# Reading edits to a minibinder against a DUF86 protein

The target is a DUF86 domain-containing protein from the Parcubacteria group, and the sequence used here may represent a single domain of it.

Target sequence: MKQNLFMKDDRVYLEHILEAIEKIEKYIKHADDFEDFLKKDMVADAVIRELEIIGEASNNISKKFQDENPDIPWRQIIGIRNTLIHEYFGVNKNVVWETCQYDLKPLKKIVKSLLE

Its binding site is a mostly helical surface with a few loop residues, mixing hydrophobic patches with polar and charged side chains. The binder is a 72-residue minibinder that meets this surface with its first and third helices.

Starting binder sequence: DWARLMEIRNQFLIEAGENDSLTDEDVDRLMEQYFEQALAETGYSEEKLREMWGKYAKNVKTQRRVKREAQQ

Structure prediction before any mutation:
């Protein structure tokens, strides 16, 4: 019986999430504050791309794994991508900034715990 | 529960960002409505929520100002 095959595939997606978070942490340091971030389109675009990767990888994690870990906000993490898409020419950089400031650290902690 | 707070925060930020006709006073009024929702629906202390929501409203106002200046 090899239930672990789903765990192995899900680990790859978790690793992608972790890598994307670490890239965002590096990229966001190029903006001094929120007002500077609003003016630096290249930094914002790099962060948005990594947030899309987080949402896509989260969506590919199996439903079984999601149900086994209900304290993780799967709906909201996956939904980050949809929020960005709906604002194609007016991406809400405030949502992006606040996500980076408040949400990535607890998500990173959770993902690291799942990968141990 | 940070996930519920994230959801309420983002609803505020999106609504405030999509309505170009809001004044700064309107933003503060909207912020207070979402703050009360966060206080009722999350486990965070009122002190912590006031600190966070004060920053959210300030950044909304900054974003709106920068947008106006870019249109000049």
């Amino acid at each position: 019986m090899k239930q672990n095959l789903f765990m192995k595939d899900d680990r790859v997606y978790l690793e992608h999430i972790l890598e994307a978070i670490e890239k965002i942490e590096k990229y966001i340091k190029h903006a001094d504050d929120f007002e500077d971030f609003l003016k630096k389109d290249m930094v914002a675009d790099a962060v948005i791309r990594e947030l899309e990767i987080i949402g896509e990888a989260s969506n590919n994690i199996s439903k079984k794994f999601q149900d086994e870990n209900p304290d993780i906000p799967w709906r909201q993490i996956i939904g980050i991508r949809n929020t960005l898409i709906h604002e194609y020419f007016g991406v809400n950089k405030n949502v992006v900034w606040e996500t980076c400031q408040y949400d990535l650290k607890p998500l990173k902690k959770i993902v690291k715990s799942l990968l141990e | 529960d940070w996930a519920r707070l994230m959801e309420i925060r983002n609803q505020f930020l999106i609504e405030a960002g999509e309505n170009d006709s809001l004044t700064d006073e309107d933003v503060d009024r909207l912020m207070e409505q979402y703050f009360e929702q966060a206080l009722a629906e999350t486990g965070y202390s009122e002190e912590k929520l006031r600190e966070m929501w004060g920053k959210y409203a300030k950044n909304v106002k900054t974003q709106r100002r920068v947008k106006r200046e870019a249109q000049q």

At the start, binder helix 1 runs from the region around target P73 and P106, past target D103 and E98, toward target N92. Binder helix 3 lies against target Y102, E98, F34, E35 and L38.

All structures and effects on binding described here are computed estimates that have not been tested by experiment. Each step makes an edit to the running best, initially the starting binder, and compares the result with it.

## Step 1: R9→K

Q: What happens when R9, in binder helix 1, becomes lysine?

A: The edit is predicted to weaken binding. Binder R9 lies against target E98 and forms a salt bridge with target D103. Lysine keeps the bridge but loses the E98 contact. This suggests that positive charge alone is insufficient, and that arginine's longer reach and broad guanidinium group suit this acidic patch. R9 stays.

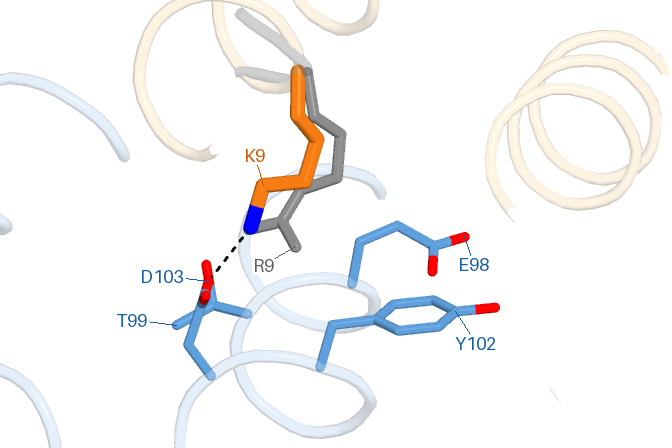
R9→K is shown with the old side chain in gray, the new one in orange, and target E98, T99, Y102 and D103 in blue. Here and below, any dashes link polar atoms that lie close in one sampled model; a bond that most other predictions lack is treated as absent in the text.

## Step 2: I14→M

Q: How does methionine compare with I14 in binder helix 1?

A: Predicted binding is about the same. Binder I14 only grazes target T83, E87, N92 and V95. The longer, flexible methionine settles against target E87, and binder M6 gains contact with target I80. These additions bring no clear benefit, so the edit is not kept.

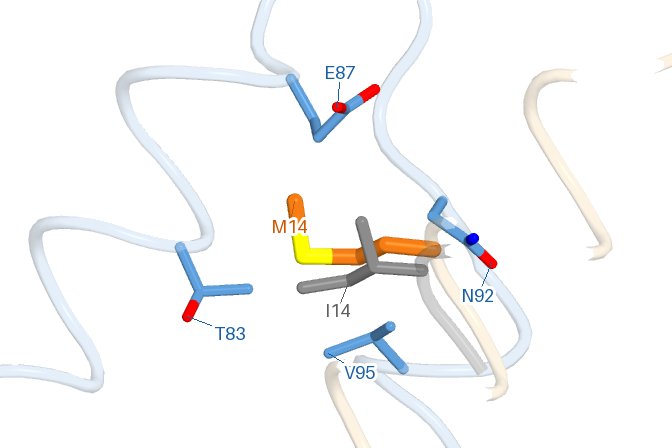
I14→M is shown with target T83, E87, N92 and V95.

## Step 3: N59→Y

Q: What follows from replacing N59, in binder helix 3, with tyrosine?

A: The variant underperforms in silico. Binder N59 rests against target F34 and hydrogen-bonds to target E98. Tyrosine touches both and also reaches target W97, but the hydrogen bond disappears. A plausible reading is that the ring is too bulky to sit comfortably here, despite its wider contact. N59 is retained.

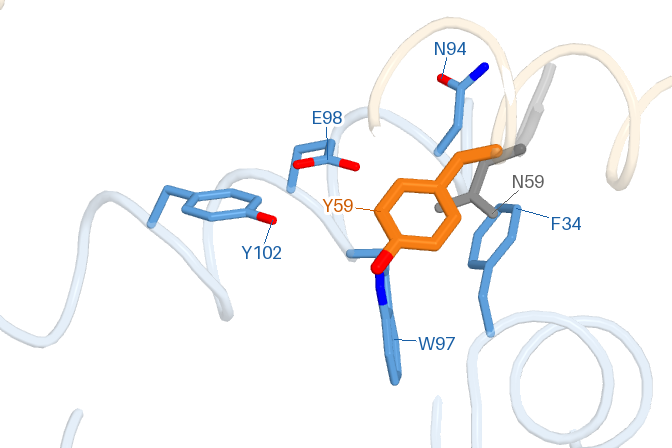
N59→Y appears beside target F34, N94, W97, E98 and Y102.

## Step 4: T62→W

Q: How does the design fare with tryptophan in place of T62 in binder helix 3?

A: It is predicted to bind far more weakly. Both side chains contact target F34 and E35, so tryptophan finds no new partner. Meanwhile, binder R65 loses its salt bridge to target E35, and binder V66 loses contact with target L38. The large indole ring may push this end of the helix away from the target. The edit is dropped.

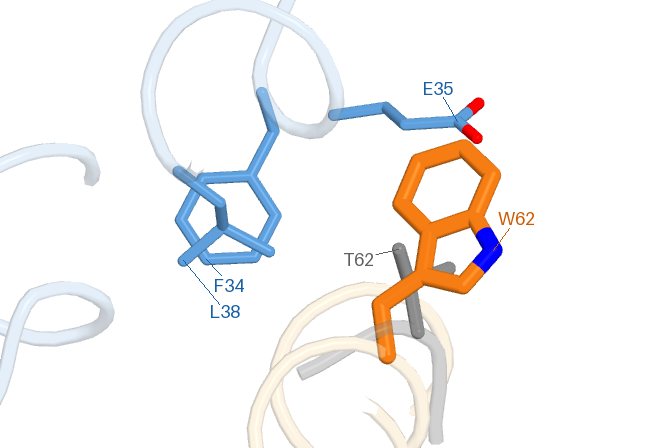
T62→W is drawn with target F34, E35 and L38.

## Step 5: Q63→Y

Q: What happens when Q63, in binder helix 3, becomes tyrosine?

A: The variant is predicted to bind more tightly and becomes the running best. Binder Q63 contacts target F34 and L38. Tyrosine preserves these contacts and extends to target N92 and N94, a mixed surface compatible with a ring bearing a polar tip.

Helix 1 also adjusts. Binder W2 gains target Q76 and I80, binder M6 trades target Q76 for G79, and binder A3 leaves target P73. The benefit could come from either region, so it does not establish a need for an aromatic ring.

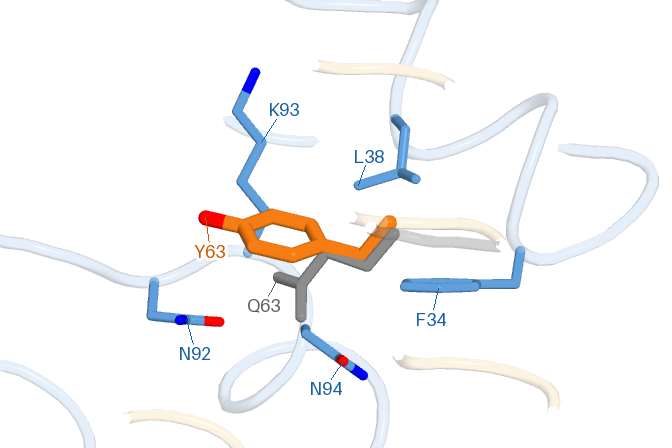
Q63→Y is shown with target F34, L38, N92, K93 and N94.

## Step 6: A70→Q

Q: With Y63 in place, what does glutamine do at A70, near the end of binder helix 3?

A: The two designs are about level by the score. Binder A70 has no stable contact with the target, and glutamine only brushes target L38. The position seems too peripheral for this edit to matter, and alanine stays.

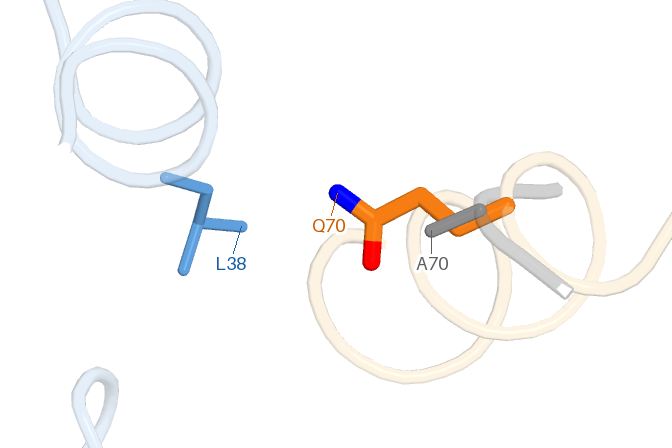
A70→Q appears with target L38.

## Step 7: E7→R

Q: What is the effect of reversing the charge at E7, in binder helix 1, with arginine?

A: Predicted binding hardly changes. In the running best, binder E7 makes only glancing contact with target R75, and arginine finds no lasting partner. Nearby contacts reshuffle, with binder W2 and A3 returning to target P73 and leaving target Q76. Any attraction between binder E7 and target R75 appears to contribute little in this design. The edit is not carried forward.

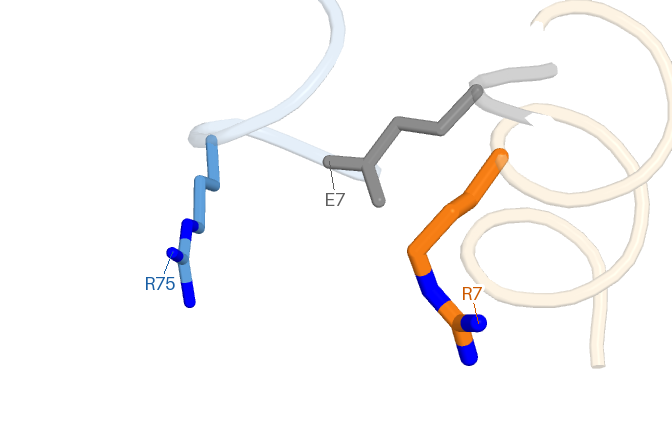
E7→R is drawn with target R75.

## Step 8: N59→D

Q: How does aspartate compare with N59 in binder helix 3?

A: It performs about equally in silico. Aspartate still contacts target F34 and E98, but it loses the hydrogen bond and puts a negative charge near that glutamate. Because aspartate is close to asparagine in size, this tolerance suggests that bulk explains the tyrosine result better than the missing hydrogen bond does. The running best keeps N59.

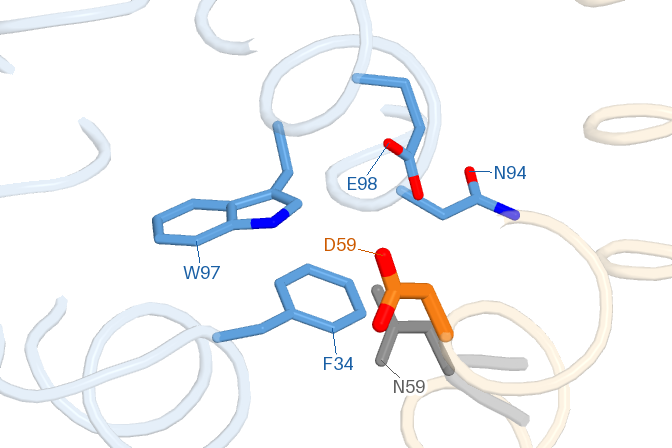
N59→D is shown with target F34, N94, W97 and E98.

## Step 9: L5→E

Q: What follows from replacing L5, in binder helix 1, with glutamate?

A: The edit is predicted to strengthen binding and joins Y63 in the running best. Neither side chain makes stable contact with the target, so direct contacts do not explain the gain.

Nearby, binder W2 reaches target I110 while giving up target Q76, I80 and a hydrogen bond to D103. Binder A3 gains target P73, and binder M6 gains target Q76. Glutamate may suit a solvent-facing position better than leucine, or subtly change how the helix sits, but both ideas are inferences.

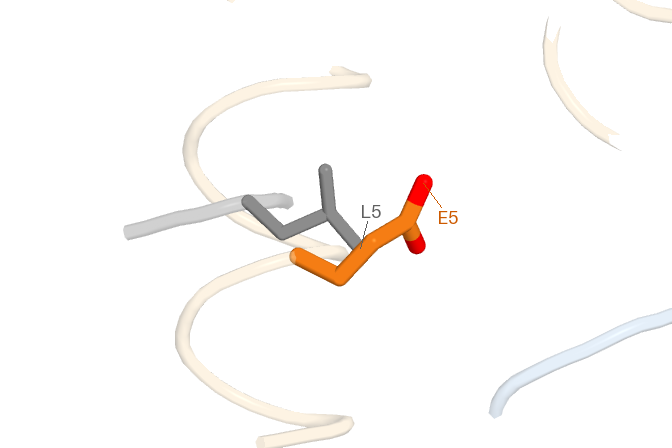
L5→E is shown with no target residue close enough to be drawn.

## Step 10: A70→Q

Q: What does glutamine at binder A70 do now that the running best includes E5?

A: Once again, predicted binding is essentially unchanged. Alanine has no steady partner at this end of helix 3, and glutamine merely skims target L38. The edit in helix 1 does not seem to have given this position a larger role. A70 remains.

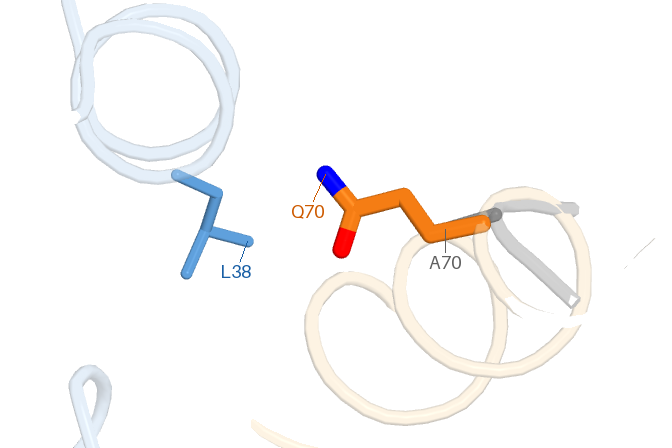
A70→Q is drawn beside target L38.

## Step 11: A57→L

Q: How does the design fare with leucine in place of A57 in binder helix 3?

A: It roughly ties with the running best by the score. Neither alanine nor leucine holds a contact with the target, so the added hydrophobic surface apparently has nothing to bury against across the interface. The edit is set aside.

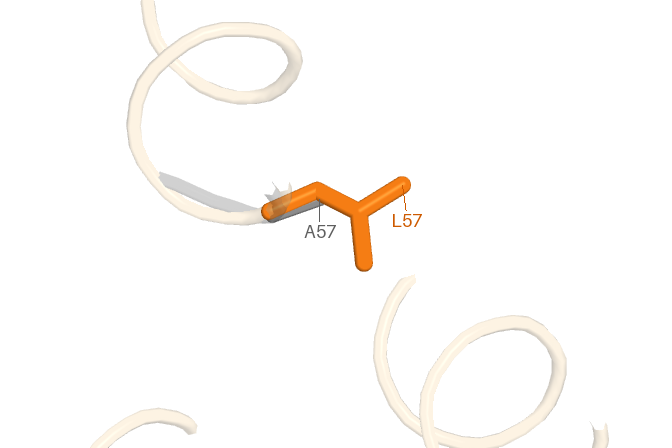
A57→L appears with no target residue near enough to be drawn.

## Step 12: E18→V

Q: What happens when E18, in binder helix 1, becomes valine?

A: The variant is predicted to bind about as well. In the running best, binder E18 lies against target F89 and hydrogen-bonds to target N92, both loop residues. Valine keeps the F89 contact but cannot make that bond. Either the bond contributes little or other shifts offset its loss, such as binder N10 meeting target T83. E18 stays.

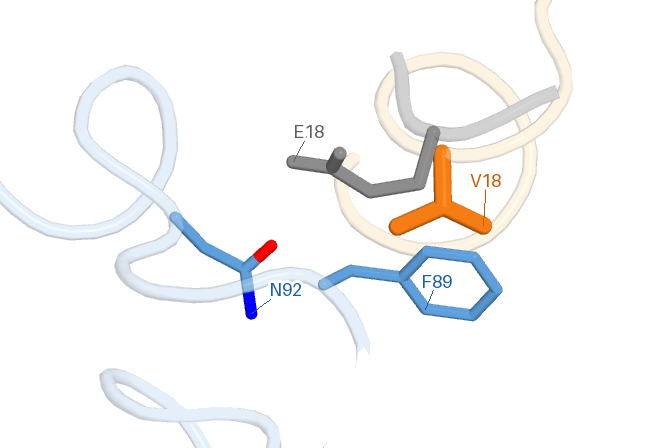
E18→V is shown with target F89 and N92.

## Step 13: E18→M

Q: How does the longer, unbranched methionine fare at binder E18?

A: There is no clear difference in silico. Methionine retains the contact with target F89 and adds target H86, while the hydrogen bond to target N92 is lost. As with valine, exchanging a charged side chain for a hydrophobic one looks like an even trade here. The running best is unchanged.

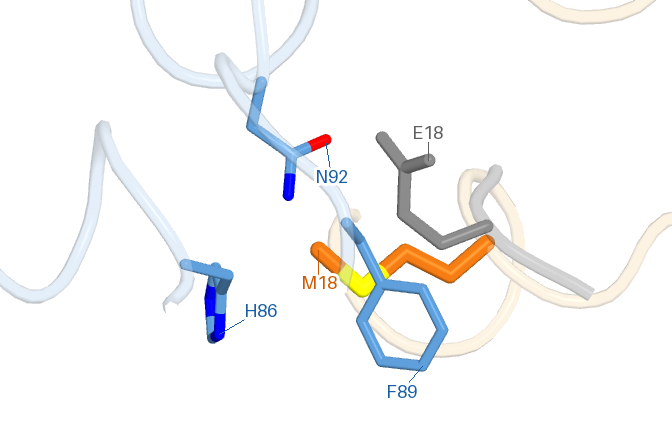
E18→M appears with target H86, F89 and N92.

## Step 14: E18→W

Q: What is the effect of placing tryptophan at binder E18?

A: Predicted binding stays about level. Tryptophan lies against target F89 and N92 without glutamate's hydrogen bond, and elsewhere binder R9 loses a hydrogen bond to target T99. This spot beside the target loop seems to accommodate very different side chains without favoring any of those tried. The edit is not kept.

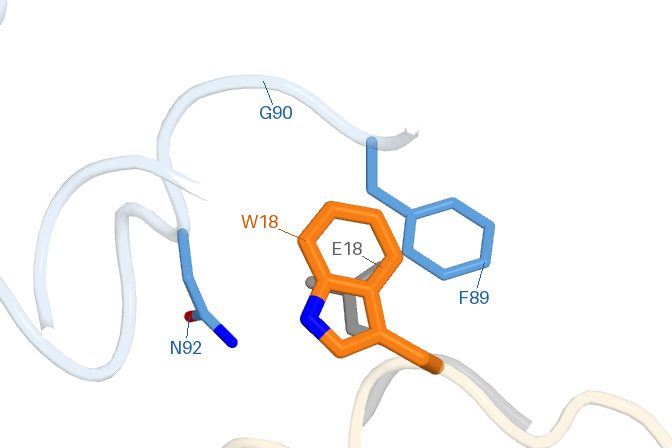
E18→W is drawn with target F89, G90 and N92.

## Step 15: W2→R

Q: What follows from replacing W2, at the start of binder helix 1, with arginine?

A: The variant is predicted to bind worse. Binder W2 nestles among target P73, I77, D103, P106, L107 and I110, whereas arginine keeps only P106. Binder A3 also loses target Q76, and binder M6 loses target I80. This largely hydrophobic patch probably suits a broad, rigid ring better than a flexible, charged chain. W2 is retained.

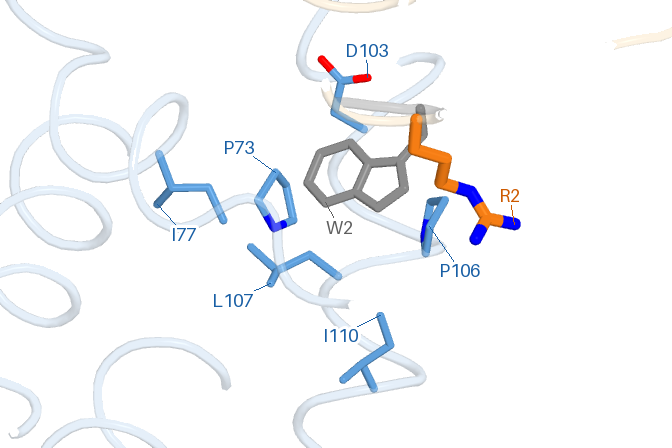
W2→R is shown with target P73, I77, D103, P106, L107 and I110.

## Step 16: Y63→D

Q: How does aspartate compare with Y63 in binder helix 3?

A: The designs are comparable by the score. Binder Y63 contacts target F34, L38, N92 and N94, while the short aspartate reaches only F34. Helix 1 may compensate: binder N10 and I14 meet target T83, and binder L13 gains a backbone hydrogen bond to target N92. Despite its earlier benefit, tyrosine appears replaceable in this design, although it stays in the running best.

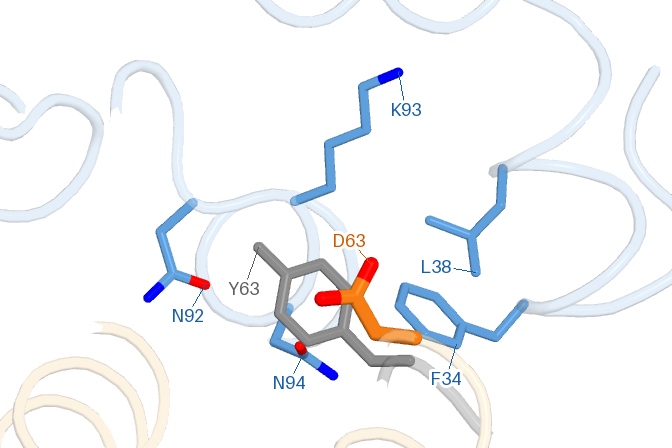
Y63→D appears with target F34, L38, N92, K93 and N94.

## Step 17: R9→Q

Q: What happens when R9, in binder helix 1, becomes glutamine?

A: The edit is predicted to weaken binding greatly. In the running best, binder R9 lies against target E98, hydrogen-bonds to target T99 and forms a salt bridge with target D103. Glutamine makes only faint contact with target E98, Y102 and D103, and binder E5 now sits close to the like-charged target D103.

Taken with the milder setback for lysine, this suggests that both positive charge and arginine's shape matter here. The edit is dropped.

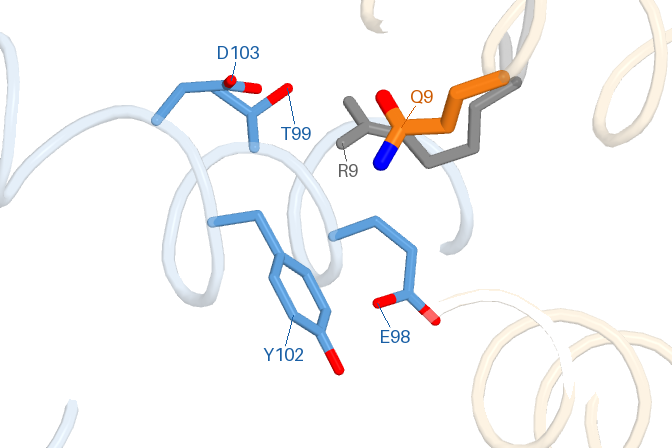
R9→Q is drawn with target E98, T99, Y102 and D103.

## Step 18: N59→W

Q: How does the design fare with tryptophan in place of N59 in binder helix 3?

A: It is far inferior by the score. Tryptophan spreads across target F34, W97, E98, Q101 and Y102, but lacks asparagine's hydrogen bond to E98. The hydrogen bonds from binder R9 to target T99 and from binder E18 to target N92 also vanish. With aspartate tolerated, tyrosine unfavorable and tryptophan more so, excess size is the likeliest explanation. N59 remains.

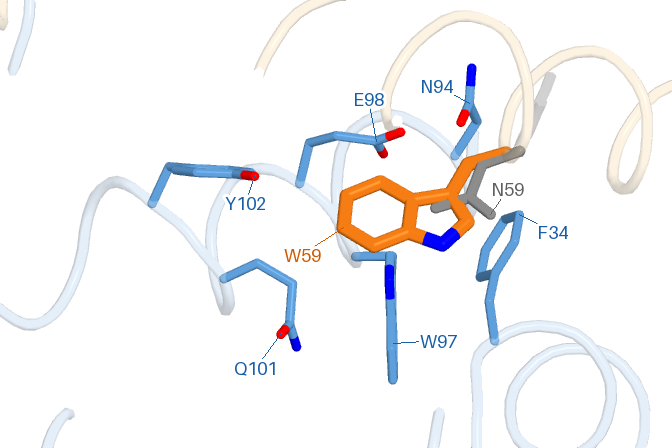
N59→W is shown with target F34, N94, W97, E98, Q101 and Y102.

## Step 19: Y63→R

Q: What is the effect of arginine at Y63 in binder helix 3?

A: The variant performs on a par with the running best in silico. Like tyrosine, arginine contacts target F34, L38 and N94, and it engages target N92 through a hydrogen bond, while binder E18 loses its own bond to that residue. Its long chain and polar tip may stand in for tyrosine, though the aspartate result suggests that the position is broadly tolerant. Y63 is kept.

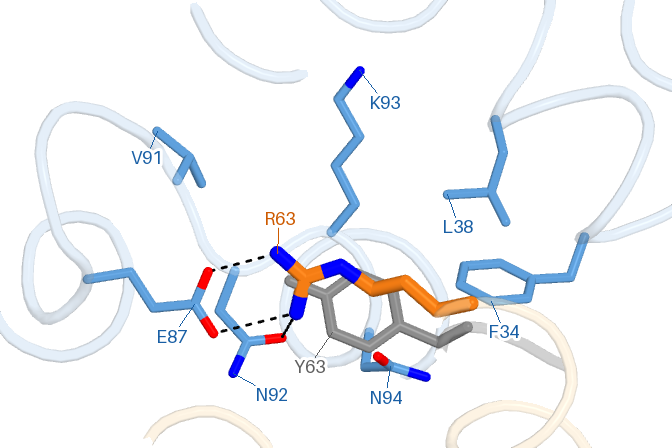
Y63→R appears with target F34, L38, E87, V91, N92, K93 and N94.

## The overall best design

The overall best is the design from step 9, which carries Q63→Y and L5→E. It is predicted to bind far better than the starting binder, and its interface is modeled with confidence.

Final binder sequence: DWAREMEIRNQFLIEAGENDSLTDEDVDRLMEQYFEQALAETGYSEEKLREMWGKYAKNVKTYRRVKREAQQ

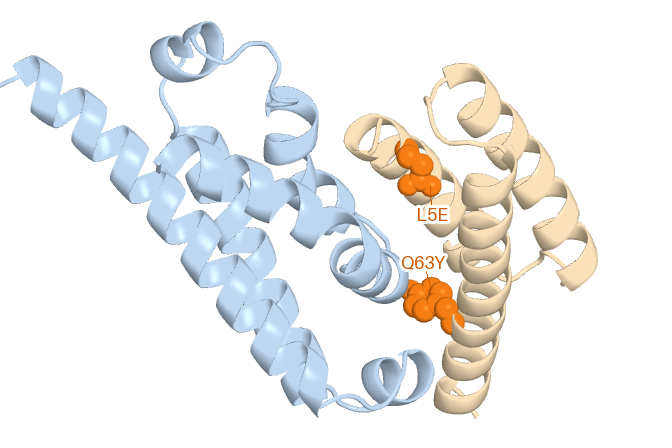
The final complex is shown with the target in pale blue, the binder in pale orange, and the side chains from L5→E and Q63→Y as orange spheres.

## What this target wants from a binder

The predictions favor two anchors in binder helix 1. One is a large hydrophobic ring at position 2, where tryptophan covers the patch around target P73, I77, P106, L107 and I110. The other is arginine at position 9, facing target E98, T99 and D103. Arginine at position 2 and lysine at position 9 are each predicted to weaken binding, and neutral glutamine at position 9 much more so.

In binder helix 3, the predictions favor compact side chains beside target F34: asparagine or aspartate at position 59 and threonine at position 62. Large aromatic residues are best avoided at both, even when they touch more of the target. Binder M52, Y56, R65 and V66, along with M6 and L13 in helix 1, also line the modeled interface, but no edit tests their preferences.

At binder position 63, tyrosine outperforms glutamine in silico, yet aspartate and arginine roughly match it once E5 is present. At binder position 5, glutamate is favored over leucine despite having no stable target contact. The edits tried at binder positions 7, 14, 18, 57 and 70 make little predicted difference. Overall, the predictions favor preserving the tryptophan and arginine anchors and keeping binder positions 59 and 62 small.